# A minibinder against a Propionibacteriaceae phosphodiesterase

The binder covers a surface of this Propionibacteriaceae phosphodiesterase made mostly of strands, with a phenylalanine in one patch and charged side chains beside a short helix in another. All structures and binding outcomes here are computer predictions, not measurements.

Target sequence: MTRLPLDLSAAIVSSGYFPEFVAATVMQAVDGEDVIASLVHHEATFNAHELHRHITVLVLTPTRFIVAHTDDGDNPSQPQALTTTEAVALRRLKSVALTQVAANPERFGRGARTIAEAWLVVNWGAIRRVEIEPAGCNDPNCDADHGFTAQDLADDLTVRMSVAADGEDAVLNLITFASKLQRVAGL

Starting binder, 64 residues: SIWYPKIEEVLQELEREAPNNPEIMELVRGMREYLQENRGKIPEDSLQLLYIYLAKVLFEVRRQ

Binder helix 2 rests against target F46, while helix 3 runs across the strands and past target A165. Each variant is compared with the working design, the best so far, and its swaps are kept only where stated.

## Around the rim

Q: Should I expect M to L at position 31, with R to L at position 63, to change binding? Binder M31 rests on target F46, while R63 forms a salt bridge with target E117 near the like-charged R160.

A: No, predicted binding is left intact. L31 still meets target F46, and L63 only grazes target R160. Losing an attraction may be offset by losing a repulsion, though the paired swaps obscure this.

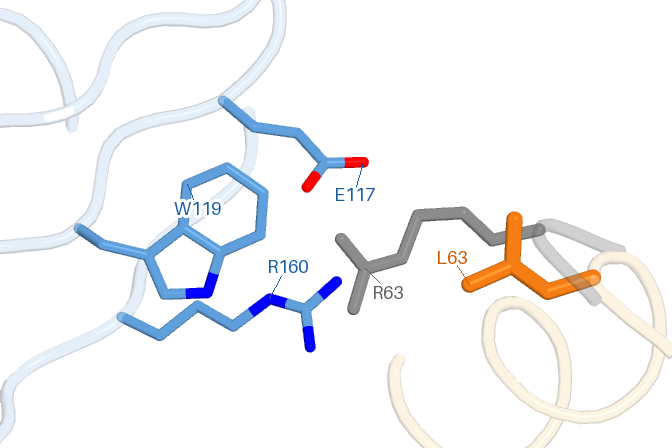
R to L at position 63 near target E117, W119 and R160, with the old side chain gray, the new one orange and target residues blue. Each close-up shows one of several predicted models, with close polar atoms joined by dashes; the description keeps to bonds found in a majority of the models.

Q: How does A to I at position 55 affect affinity? The alanine sits against target A165.

A: It has no discernible effect on computed affinity. I55 reaches target A164 as well, but binder D45 loses its salt bridge to target R53, and binder F59 leaves target E117. Gain and losses may cancel.

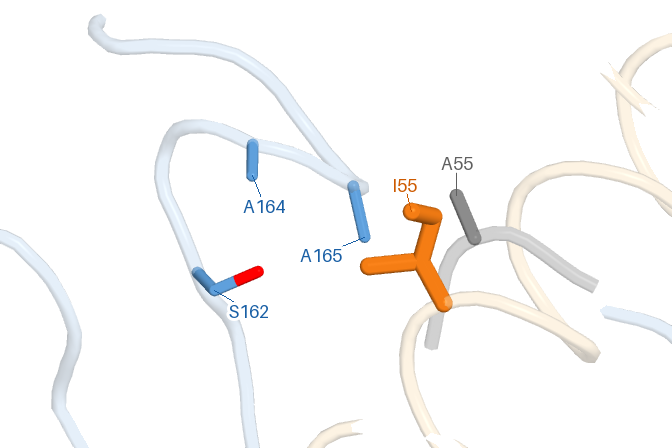
A to I at position 55, beside target S162, A164 and A165.

Q: Will G to S at position 30 let the binder engage more strongly? The glycine just brushes target F46 and H49.

A: No, it is predicted to engage about as strongly. Serine settles against target H49, a loop contact that apparently adds little.

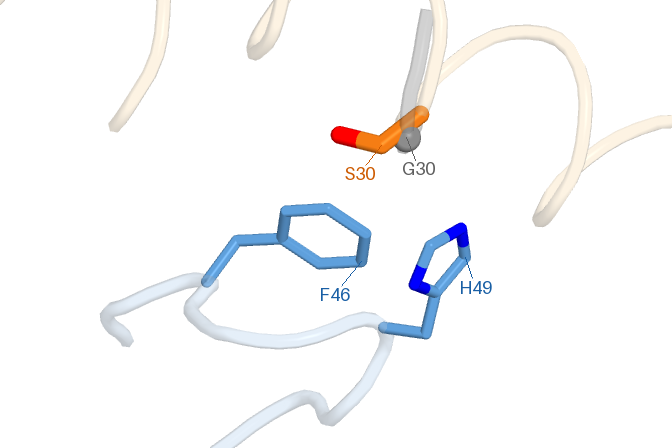
G to S at position 30, with target F46 and H49.

Q: Does E to N at position 26 make the binder stickier? The glutamate skims target H49.

A: No, about equally sticky, as modelled. N26 makes no lasting contact. The salt bridges from binder D45 to target R53 and binder R63 to target E117 also lapse, suggesting neither is essential.

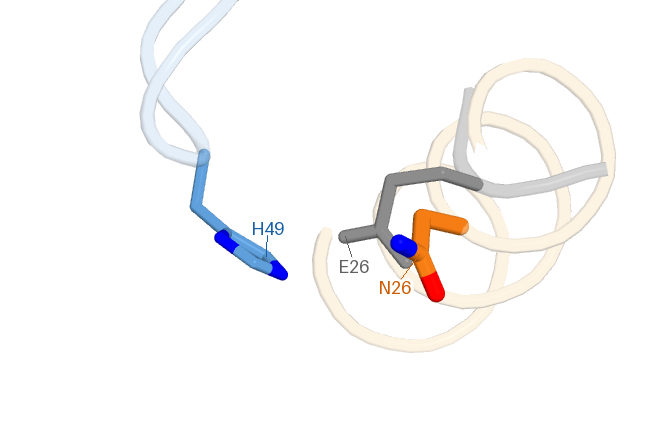
E to N at position 26, near target H49.

## Helix 3 across the strands

Q: Is L to F at position 49, with L to V at position 50, predicted to strengthen or weaken binding? Binder L49 lies on target H42, A44 and R53, and L50 on target F46 and L51.

A: It is predicted to weaken it, and the binder cannot be placed reliably. Phenylalanine may crowd its site, or valine may fall short of its partners; the two effects cannot be separated.

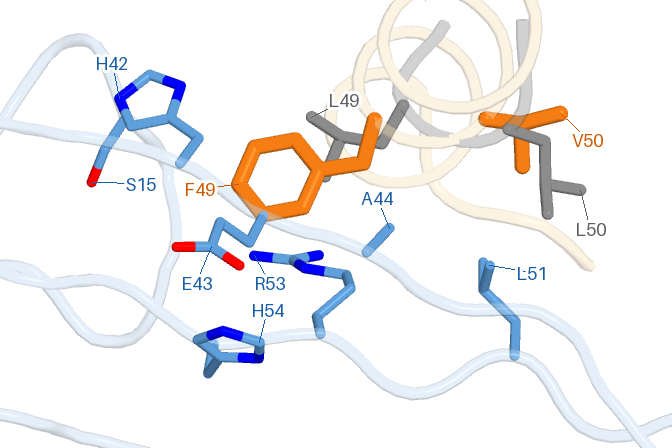
L to F at position 49 and L to V at position 50, with target H42, A44, L51 and R53.

Q: What verdict does L to F at position 49 get alongside Y to K at position 53? The leucine touches target H42, A44 and R53, and the tyrosine covers target A44, T45 and F46.

A: Very unfavorable; predicted binding falls steeply, leaving no trustworthy pose. Trading a broad ring for a flexible, charged chain plausibly removes important packing, though neither swap is tested alone.

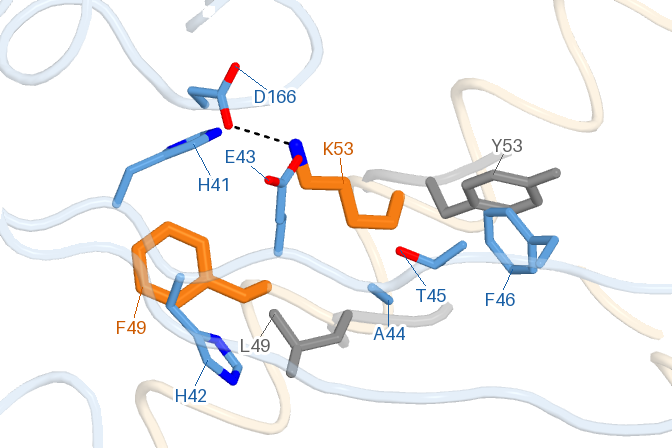
L to F at position 49 and Y to K at position 53, with target H42, A44, T45 and F46.

Q: Should I expect I to Q at position 52 to leave binding intact, or change it? The isoleucine leans on target A165.

A: Expect a change for the better; Q52 enters the working design. It still touches target A165, while binder K56 loses its salt bridge to target D166. These contacts do not explain the gain, although an amide may suit the polar surroundings.

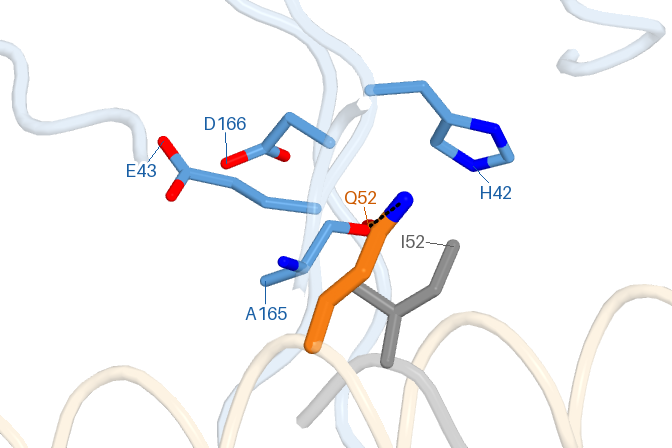
I to Q at position 52, among target H42, E43, A165 and D166.

Q: What do L to Q at position 49 and K to R at position 56 do to affinity? Binder L49 now contacts target H42, E43, A44 and R53, and K56 pairs with target E43.

A: Predicted affinity decreases. Q49 hydrogen-bonds to target H42 and touches A44, while R56 keeps the salt bridge and meets target A165. Reduced packing at position 49 is a likely cause, but arginine may contribute.

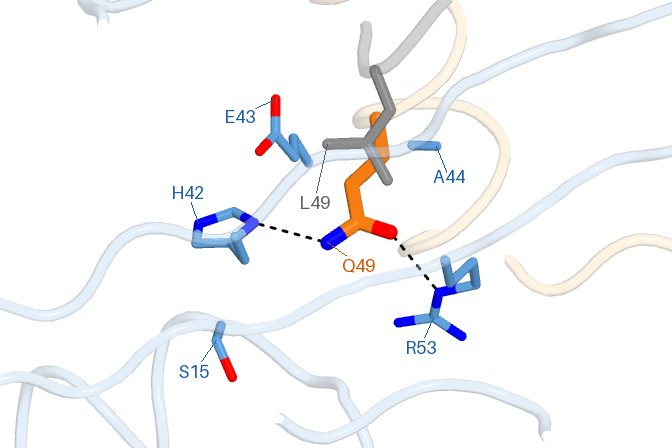
L to Q at position 49, with target H42, E43, A44 and R53.

Q: Will E to D at position 60 give a stronger hold? The glutamate forms a salt bridge with target R160.

A: No, the modelled hold is about as strong. Aspartate keeps the bridge, and binder K56 gains a hydrogen bond to the backbone of target R160. Either acid seems long enough.

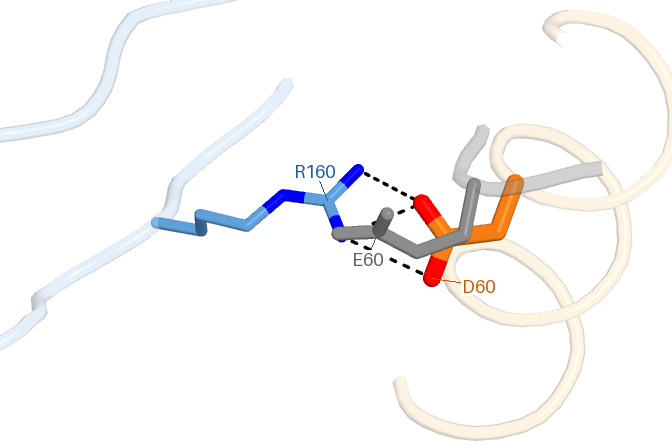
E to D at position 60, facing target R160.

Q: Does L to N at position 49 make the binder stickier? The leucine nestles among target H42, E43, A44 and R53.

A: No, it is predicted to be less sticky. Asparagine hydrogen-bonds to target H42 and R53 and still touches A44. Those bonds probably fail to repay the lost hydrophobic packing and the cost of stripping water from an amide.

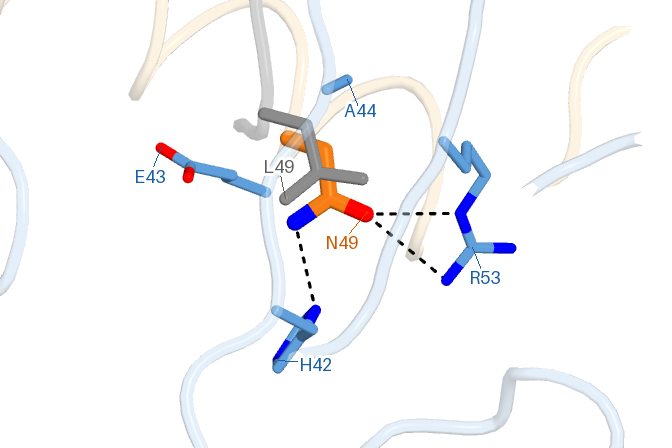
L to N at position 49, with target H42, E43, A44 and R53.

Q: Does Y to L at position 53, with E to R at position 60, strengthen or weaken binding? Binder Y53 lies over target T45 and F46, and E60 pairs with target R160.

A: The pair is predicted to weaken it. L53 keeps both neighbors, but R60 finds no stable partner; binder E33 gains a hydrogen bond to target H49. The broken salt bridge, the missing ring or both may be responsible.

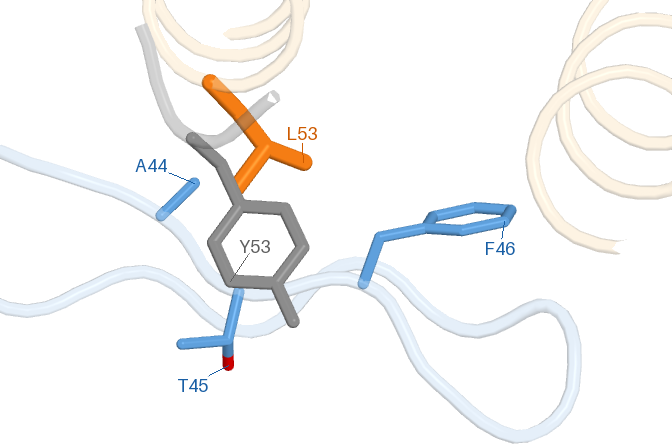
Y to L at position 53, over target A44, T45 and F46.

Q: What is the verdict on F to Y at position 59? The phenylalanine rests against target E117.

A: Neutral; computed binding is flat. Tyrosine keeps that contact and adds a hydrogen bond to the same glutamate, perhaps merely replacing one made with water.

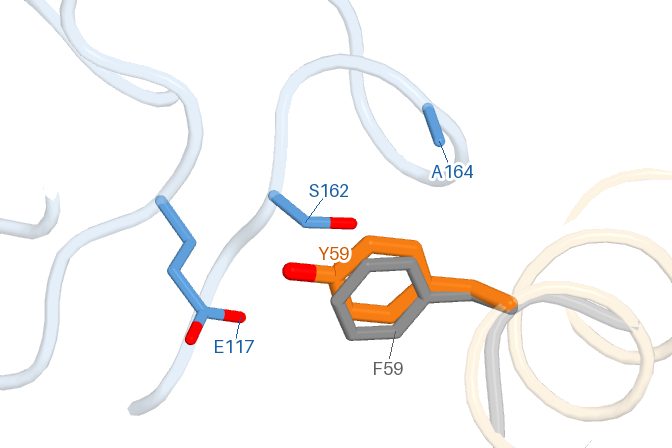
F to Y at position 59, with the old binder overlaid on the new pose, near target E117, S162 and A164.

## The hydrophobic patch and its charged neighbors

Q: Should I expect Y to E at position 34 to change binding? The tyrosine presses against target F46.

A: Yes, expect a change for the worse. No dependable pose emerges, but a charged carboxylate is probably a poor substitute for a ring against phenylalanine.

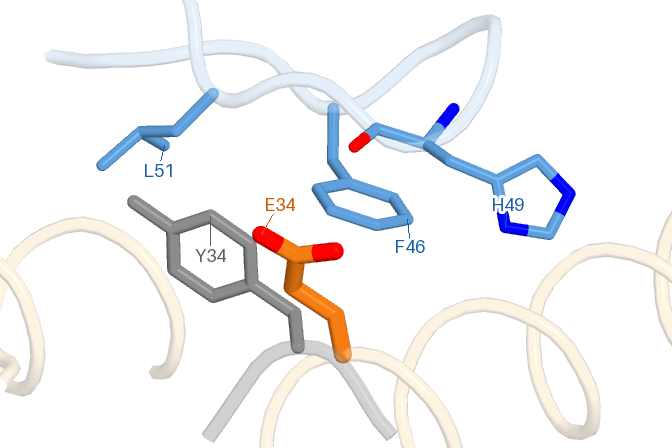
Y to E at position 34, with target F46, H49 and L51.

Q: How does L to R at position 49 affect affinity? The leucine's partners remain target H42, E43, A44 and R53.

A: Modelled affinity decreases. Arginine lies along target H42, E43 and A44 and hydrogen-bonds to the H42 backbone, while binder Q52 bonds to target H41. Contact with target R53 disappears, possibly through repulsion between positive charges.

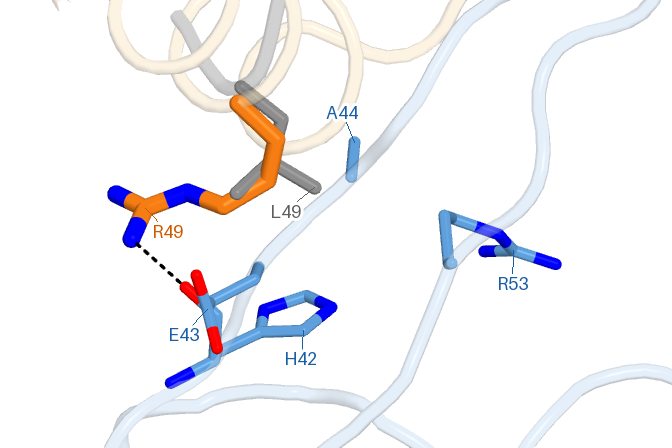
L to R at position 49, with target H42, E43, A44 and R53.

Q: Will A to V at position 55 and F to E at position 59 let the binder engage more strongly? Binder A55 touches target A165, and F59 touches target E117.

A: Yes, more strongly by prediction, and both swaps join the working design. V55 spans target A164 and A165. E59 forms a salt bridge with target R160 and a hydrogen bond with S162, despite lying against the like-charged E117. Elsewhere, binder R29 bonds to target H49, binder Y34 reaches target L51, and binder K56 bonds to the target R160 backbone. Either swap, or both, could supply the gain.

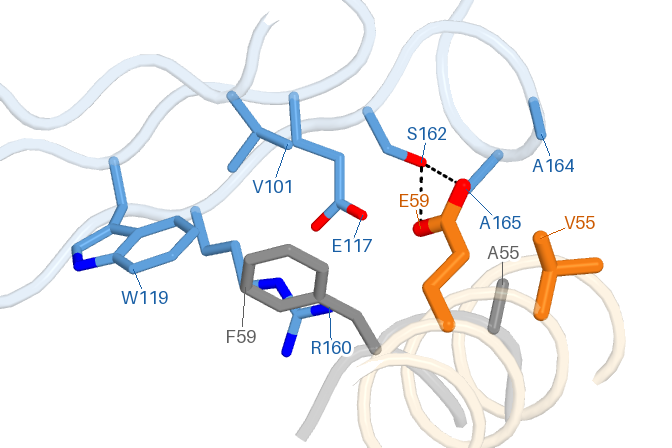
A to V at position 55 and F to E at position 59, with target E117, R160, S162, A164 and A165.

Q: Does D to I at position 45 make the binder stickier? In the working design, the aspartate has no regular target partner.

A: No, it is computed to be about equally sticky. Isoleucine only grazes target S15, H42 and R53, probably too lightly to matter. Hydrogen bonds from binder R29 to target H49 and binder S46 to target R53 drop away.

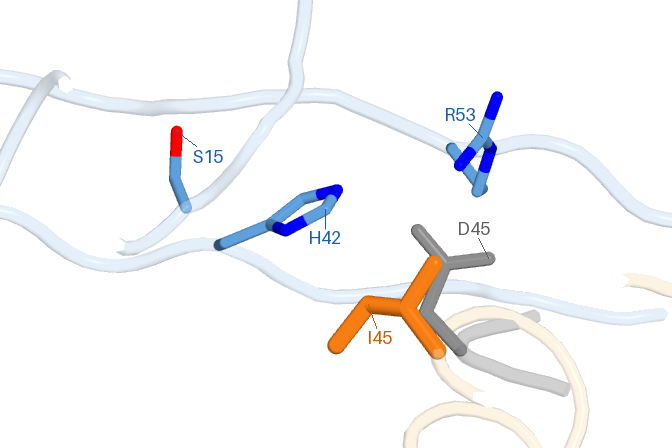
D to I at position 45, near target S15, H42 and R53.

Q: Is Y to W at position 34 predicted to strengthen or weaken binding? The tyrosine now touches target F46 and L51.

A: Neither; predicted binding stays about the same. Tryptophan keeps both contacts, though binder R29 loses its bond to target H49. Either aromatic side chain appears to serve.

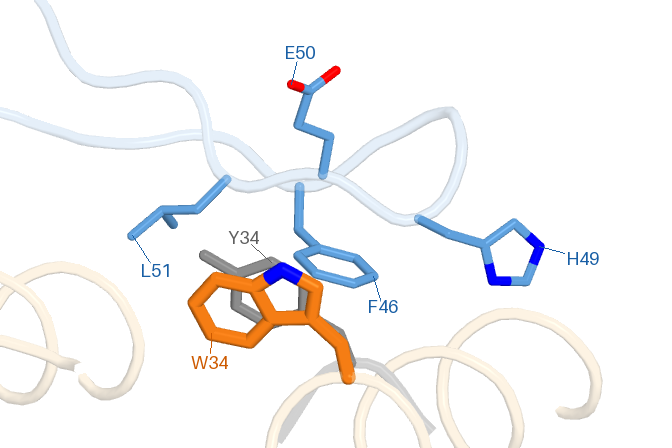
Y to W at position 34, with target F46, H49 and L51.

Q: What verdict would you give M to V at position 31? The methionine lies against target F46.

A: Favorable; predicted binding goes up, and the swap is kept. Valine still meets target F46, while binder R29 and S46 lose their hydrogen bonds to target H49 and R53, respectively. The contacts offer no clear explanation, though a compact side chain may give up less freedom on binding.

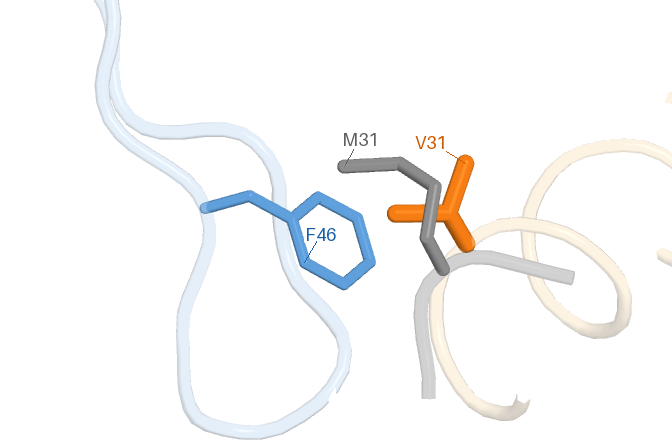
M to V at position 31, against target F46.

## The whole interface

The best design carries V31, Q52, V55 and E59. Its predicted binding is far better than the start's, and its interface is modelled with confidence.

Final sequence: SIWYPKIEEVLQELEREAPNNPEIMELVRGVREYLQENRGKIPEDSLQLLYQYLVKVLEEVRRQ

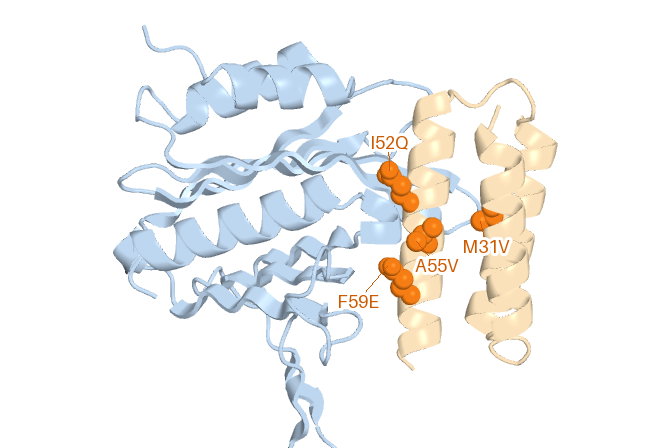
The final complex, with the target pale blue, the binder pale orange and side chains that differ from the start as orange spheres.

The predictions favor a nonpolar cradle around target F46, built from binder L27, V31, Y34, L50 and Y53. Position 34 accepts tyrosine or tryptophan but suffers with glutamate. Tyrosine is the safer choice at 53, though its replacements come only in paired swaps. At binder position 49, the predictions favor leucine: asparagine and arginine fare worse despite new hydrogen bonds, and paired variants containing phenylalanine or glutamine also lose ground.

At the target's short helix, they favor binder Q52, which in the final design hydrogen-bonds to the target A165 backbone, and V55 in combination with E59. Binder K56 pairs with target E43 and D166, while acids at binder positions 59 and 60 meet target R160, so a positive charge at 60 looks best avoided. Binder positions 26, 30, 45 and 63 appear tolerant. Overall, the predictions favor preserving the central packing and complementing target R160, and an extra hydrogen bond is no reason to give up a hydrophobic contact.